# Editing a nanobody against the head closure knob

The target is the head closure knob.

Target sequence: MRYDTLISFVKFRRGDYNAETGNYEKASPEKTVTHASVMNAGQETMRLLYGEIRQGALIVQIQGHFEQPFDRIEIAGKPYAVDQRRRLRTKETFIVSEVQ

Starting nanobody, numbered sequentially along the chain: QVQLVESGGGSVQAGGSLRLSCAASGNTGFIEAYGWFRQAPGKEREGVAALDLDTGSTYYADSVKGRFTVSLDNAKNTVYLQMNSLKPEDTALYYCAAVVFPSSDDLLDEKQYGYWGQGTQVTVSA

All structures and outcomes here are computed predictions, and real binding may differ.

## F30->L + F101->G + Y115->M

This mutant was predicted to bind far worse than the starting nanobody. In the original, F30 of CDR1 lay against target M1 and the strand residues S37, V38, M39 and I59. F101 of CDR3 covered a second patch, formed by target L49, Q84, R85, R86, T93 and I95, while Y115, also in CDR3, only grazed target M39, A41 and T45.

The mutant had no reliable binding pose, so its contacts could not be read. Losing two well-packed rings is a plausible cause, although the three edits could not be separated. The starting nanobody remained the working design.

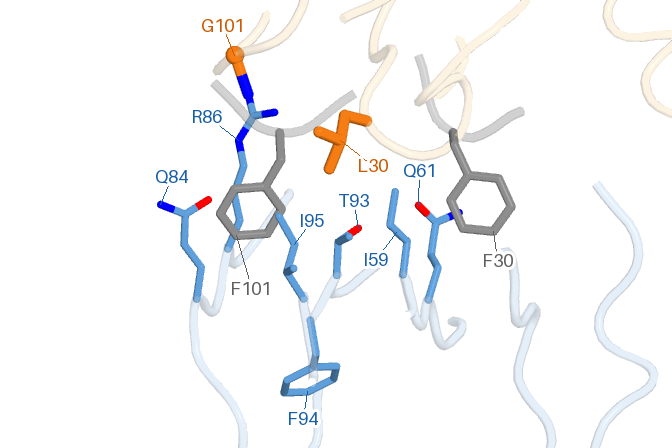
F30->L + F101->G near target I59, Q61, R86 and I95, with old side chains in gray, new ones in orange and target residues in blue. These views use one predicted model apiece and draw its polar contacts as dashes; the description keeps to bonds found in a majority of the models.

## F101->Q + P102->W + Y115->Q

Computed binding went down sharply with these three CDR3 edits. The model could not place the mutant with confidence. Glutamine is polar and would probably replace F101 poorly against target L49 and I95. Binder P102 had rested on target R86, and tryptophan there would add bulk while removing proline's restraint on the loop. Either change, or the loss of the lightly engaged Y115, could have contributed.

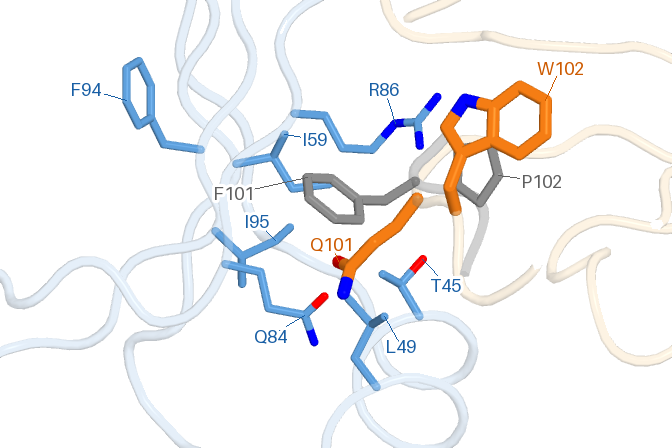
F101->Q + P102->W laid onto the working design's pose, near target L49, Q84, R86 and I95.

## F30->T

On its own, this CDR1 edit was predicted to be strongly deleterious. No dependable pose remained. Threonine is short and partly polar, and it probably could not span the surface that phenylalanine had covered, from target S37 and M39 across to I59. Because nothing else changed, this mutant showed directly that the prediction depended on the side chain at binder position 30.

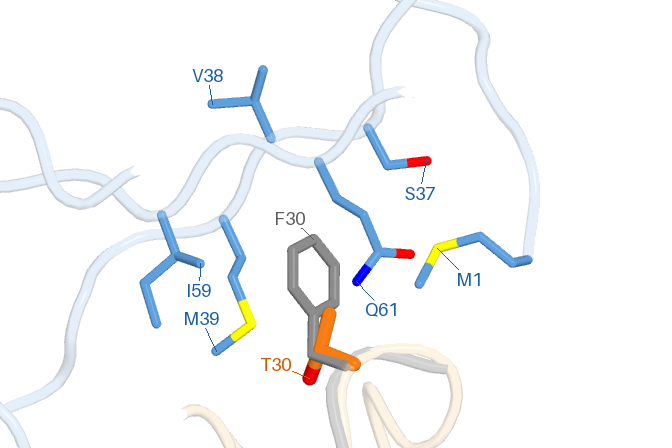
F30->T laid onto the working design's pose, near target S37, V38, M39 and I59.

## D54->R

Arginine at this CDR2 position was far inferior by the score. Binder D54 had packed against the target loop residues L88 and R89 and made a hydrogen bond to the backbone of R89. The mutant gave no trustworthy pose. A short carboxylate is a good acceptor for a backbone NH, a role arginine's side chain cannot fill, and the new positive charge may also have been unwelcome beside target R89.

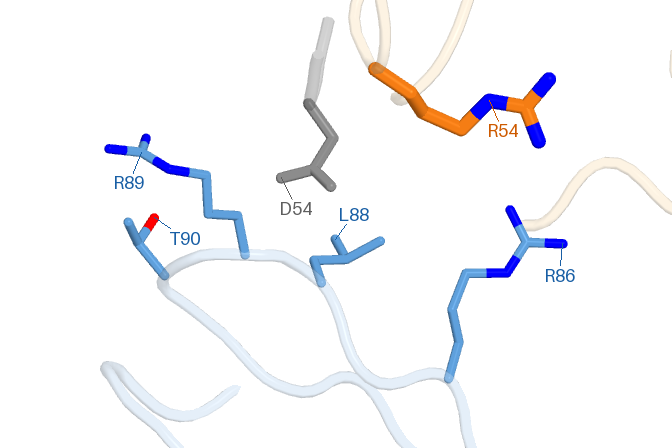
D54->R beside target R86, L88, R89 and T90.

## D54->Y

Tyrosine at the same binder position was predicted to destabilize the complex severely. Again the model found no convincing arrangement. Tyrosine is uncharged, so repulsion from target R89 could not be the whole explanation at this site. More likely, the large ring could not reproduce aspartate's close fit and hydrogen bond to the target loop.

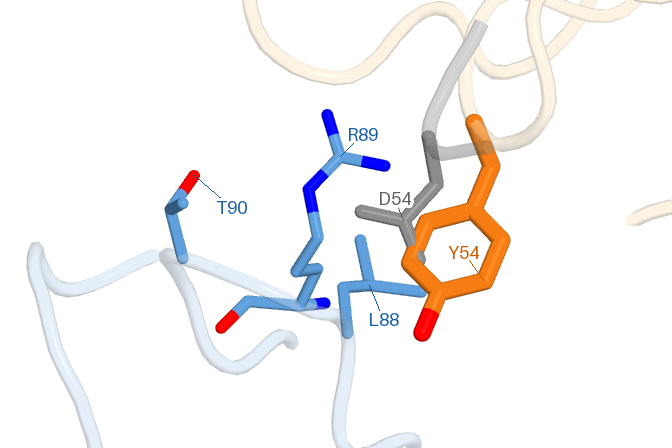
D54->Y beside target L88, R89 and T90.

## D54->K

With lysine at binder position 54, predicted binding fell steeply. The pose was too uncertain to interpret. Arginine, tyrosine and lysine are all longer than aspartate and all lack its negative charge, which suggests that the target's L88–R89 loop suited a compact, acidic acceptor. These mutants did not distinguish size from charge, and D54 stayed in place.

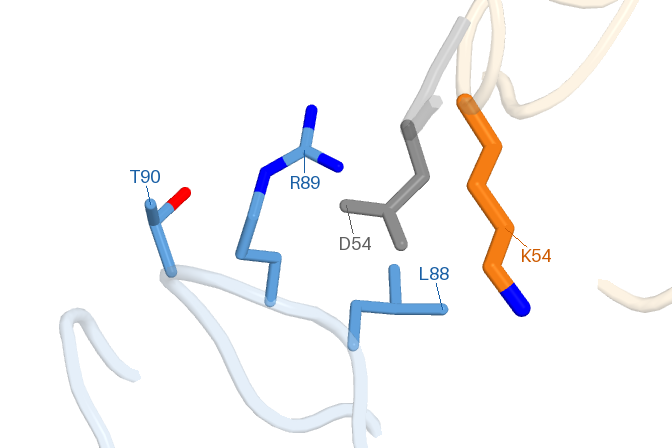
D54->K beside target L88, R89 and T90.

## G29->N

This CDR1 mutant was predicted to bind better than the working design. Binder G29 had only brushed target M1, Q61 and K91. Asparagine packed against target R2 and formed hydrogen bonds to S37 and Q61, while its backbone bonded to Q61 and K91. The neighboring binder residue F30 lost its contact with target M1.

A small amide can both donate and accept hydrogen bonds, which suits a polar patch containing serine and glutamine. The new bonds probably outweighed the lost packing. G29->N was carried forward into the working design.

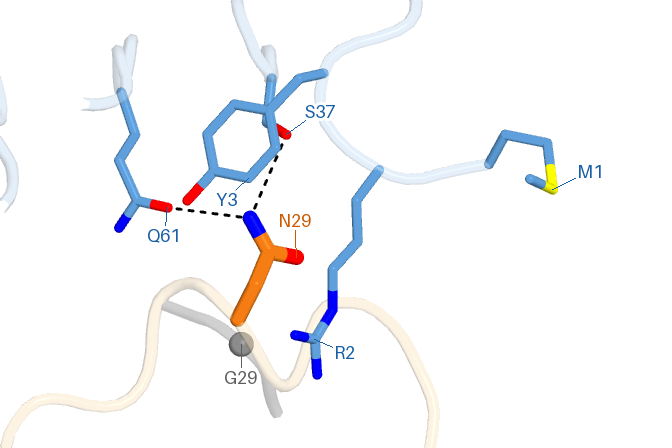
G29->N among target M1, R2, Y3, S37 and Q61.

## D54->G + F101->V + G114->F

Together, these edits were predicted to be highly deleterious. The mutant could not be positioned reliably. Glycine removed the binder side chain that had met target L88 and R89, and valine offered much less surface than F101 to the patch around target R86 and I95. In CDR3, G114 had made only glancing contact with target E44, and whether a ring could fit there remained unknown. The two losses at established contacts were the likelier causes.

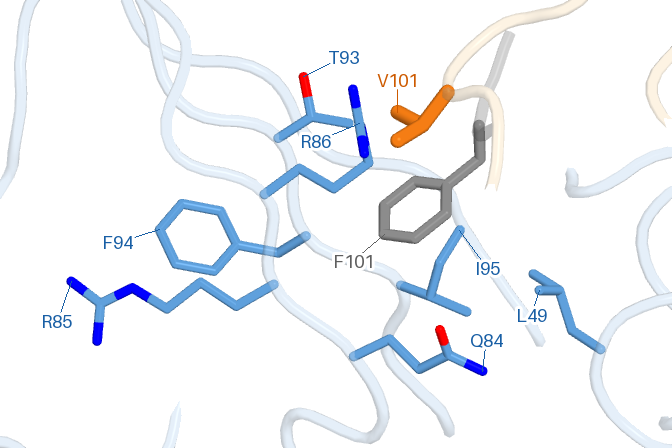
F101->V laid onto the working design's pose, near target L49, Q84, R86, T93 and I95.

## F101->I

Computed binding dropped a long way with this single CDR3 edit. Isoleucine still packed on target R86 and I95, but it did not keep phenylalanine's contacts with L49, Q84, R85 and T93. The pose shifted, and two binder neighbors also came away: V100 from target I59, and P102 from target R86.

Hydrophobicity alone was evidently insufficient. The broad, flat ring seems to have bridged the target's helix and strands and held the surrounding CDR3 in place. That reading also fits the earlier mutants carrying glycine, glutamine or valine here.

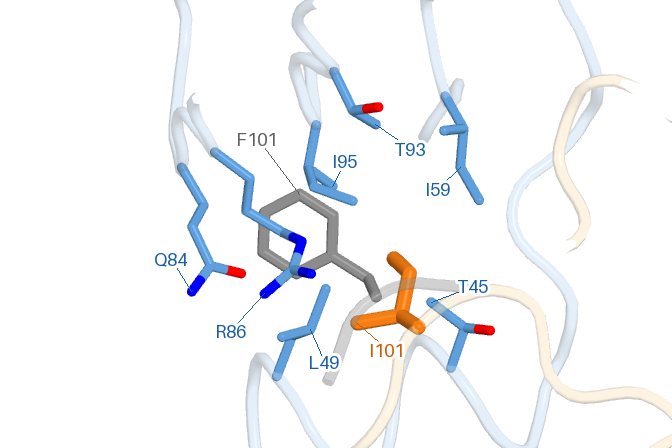
F101->I near target L49, I59, Q84, R86, T93 and I95.

## N29->Q + F30->W + K111->V

This combination scored as far inferior to the working design. It yielded no credible pose. Glutamine keeps the amide of binder N29 but carries it one carbon farther out, perhaps too far for target S37 and Q61. Tryptophan is aromatic but may have been too large for the site of binder F30, which now included target Q61. K111 in CDR3 had scarcely reached target L48. Even chemically similar replacements may have upset the fit, but no single edit could be blamed.

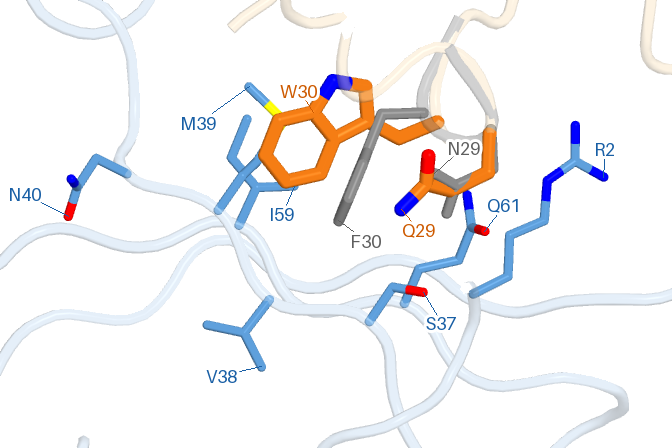
N29->Q + F30->W laid onto the working design's pose, near target R2, S37, M39, I59 and Q61.

## N29->G + P102->L + L107->V

The model predicted this mutant to bind worse. Returning binder position 29 to glycine removed its hydrogen bonds and its packing on target R2, leaving faint contacts with M1, Q61 and K91. In CDR3, L102 packed on target R86 as proline had and added a hydrogen bond to it through the binder backbone. Position 107 had no persistent target contact with either side chain.

Elsewhere, binder F30 regained target M1, and binder E32 gained a hydrogen bond to target T93. These gains apparently did not make up for losing asparagine, consistent with its benefit as a single edit. The working design kept N29.

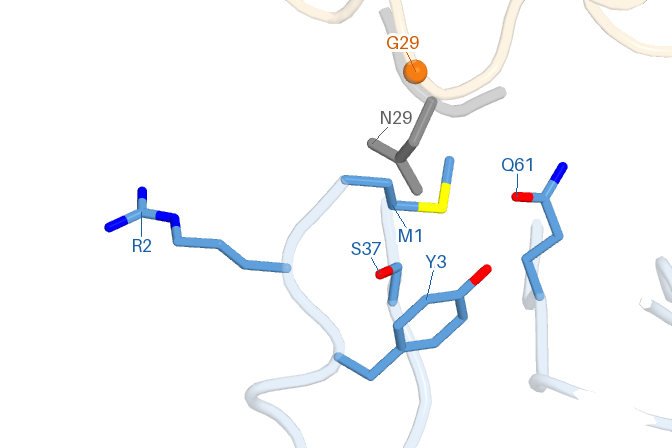
N29->G among target M1, R2, Y3, S37 and Q61.

## N29->W

A large loss of computed binding followed this edit. The model no longer settled on a pose. Tryptophan cannot reproduce asparagine's compact donor and acceptor pair, and its bulk probably crowded the space between target R2, S37 and Q61. Glycine had been tolerated at this binder position, so missing hydrogen bonds alone seem unlikely to explain the loss of the pose.

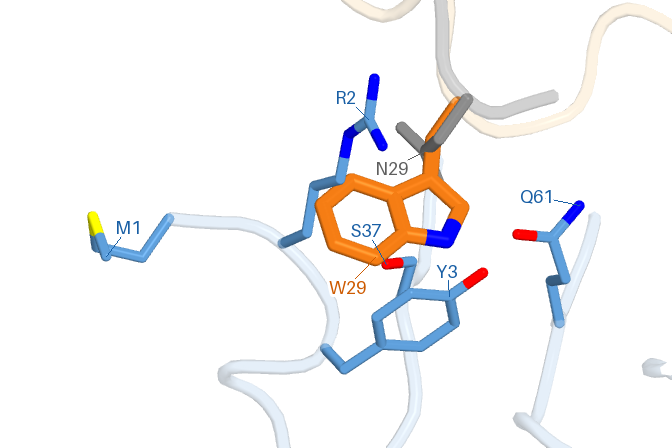
N29->W laid onto the working design's pose, near target M1, R2, S37 and Q61.

## F30->I + E32->T + T55->W

These edits were predicted to destabilize the complex greatly. No well-defined pose emerged. In CDR1, isoleucine replaced the ring of F30, and threonine removed E32, which had packed on target R86 and L88 and formed a salt bridge with R86. A short, neutral side chain cannot supply that charge pairing. In CDR2, tryptophan added bulk where T55 had rested on target R89. Each edit altered an existing contact, and their shares of the loss were unresolved.

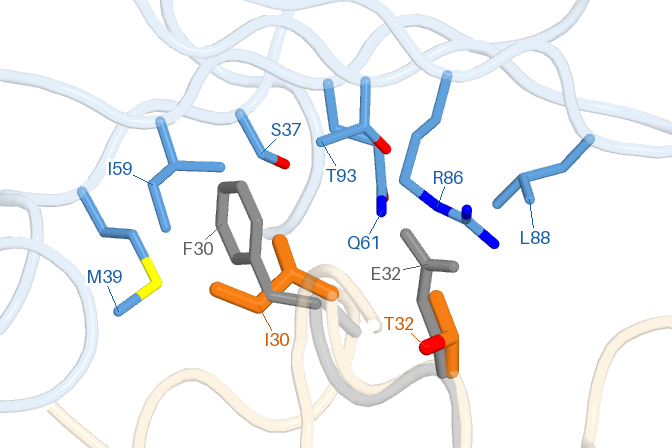
F30->I + E32->T laid onto the working design's pose, near target M39, I59, R86 and L88.

## P102->L + S103->L + Q112->R

Computed binding went up with this set of CDR3 edits. Where binder P102 had packed on target R86, L102 made a backbone hydrogen bond to it. Unlike proline, leucine has a backbone NH available to donate. Binder S103 had lacked a stable contact, whereas L103 packed against L49 on the target helix, a natural hydrophobic pairing. R112, like the glutamine before it, only skimmed target L48. Binder F101 also gained contact with target F94.

The two leucines offer the likeliest explanation, but neither was tested alone, and P102->L had also appeared in an inferior mutant that lacked N29. All three edits joined the working design.

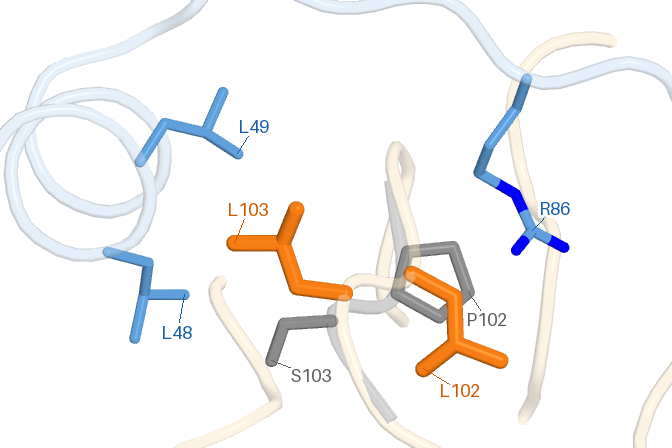
P102->L + S103->L beside target L48, L49 and R86.

## F30->S + R112->M + G114->N

The prediction for this mutant was much weaker binding. Its placement on the target was unreliable. Binder R112 and G114 had been peripheral, just reaching target L48 and E44, respectively, whereas F30 had lain across five target residues. Serine is small and polar, like the threonine that was deleterious on its own, so F30->S was the most probable cause, though it was not isolated.

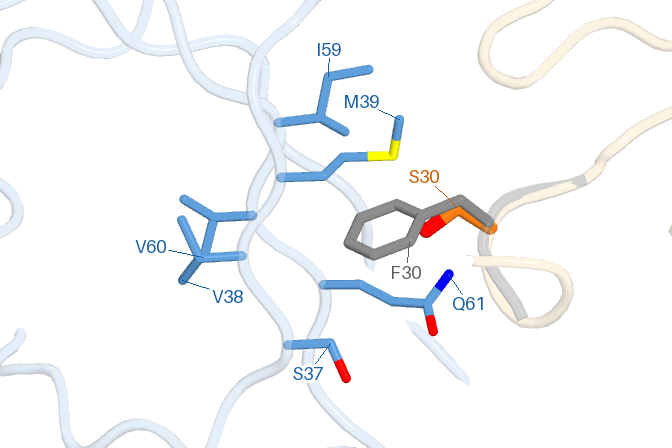
F30->S laid onto the working design's pose, near target S37, V38, M39, I59 and Q61.

## N29->R

Arginine at binder position 29 was predicted to be strongly deleterious. The model gave no pose it could support. The long, positive side chain would sit near target R2 and K91 and was unlikely to match asparagine's bonds to S37 and Q61. Repulsion may have contributed, but the similar result with neutral tryptophan points to excess size as a shared problem. N29 was retained.

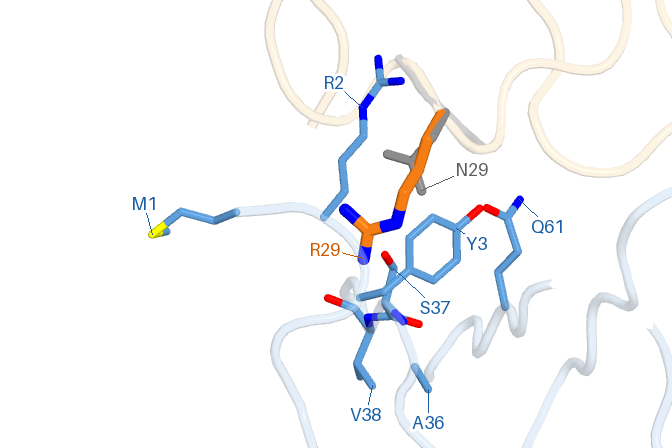
N29->R laid onto the working design's pose, near target R2, S37, V38 and Q61.

## The resulting design and what the target favors

The best design carried G29->N + P102->L + S103->L + Q112->R. It was predicted to bind far better than the starting nanobody, with moderate confidence in the modelled interface.

Final sequence: QVQLVESGGGSVQAGGSLRLSCAASGNTNFIEAYGWFRQAPGKEREGVAALDLDTGSTYYADSVKGRFTVSLDNAKNTVYLQMNSLKPEDTALYYCAAVVFLLSDDLLDEKRYGYWGQGTQVTVSA

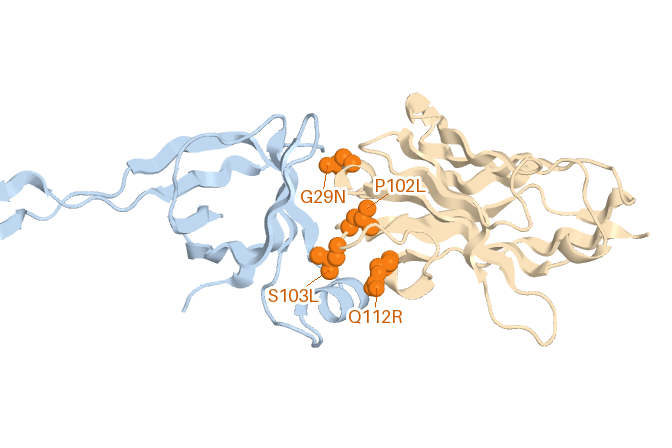
The whole final complex, with the target in pale blue, the binder in pale orange and the side chains that differ from the start as orange spheres.

The predictions favor two phenylalanine anchors on the binder: F30 against target S37, V38, M39, I59 and Q61, and F101 against target Q84 to R86 and T93 to I95. Around them, they favor a small amide at binder position 29 for target S37 and Q61, and aspartate at 54 for the L88–R89 loop. Binder E32 pairs with target R86 and V100 packs on I59, although neither was tested alone. With support only from combined edits, the predictions also favor a backbone at binder position 102 that can bond to target R86, and a hydrophobic side chain at 103 to meet target L49.

They argue against smaller or polar replacements for either phenylalanine, even hydrophobic isoleucine at 101, and against bulky or positively charged side chains at binder positions 29 and 54. Both predicted gains kept the anchors intact and added contacts from neighboring residues that had been doing little.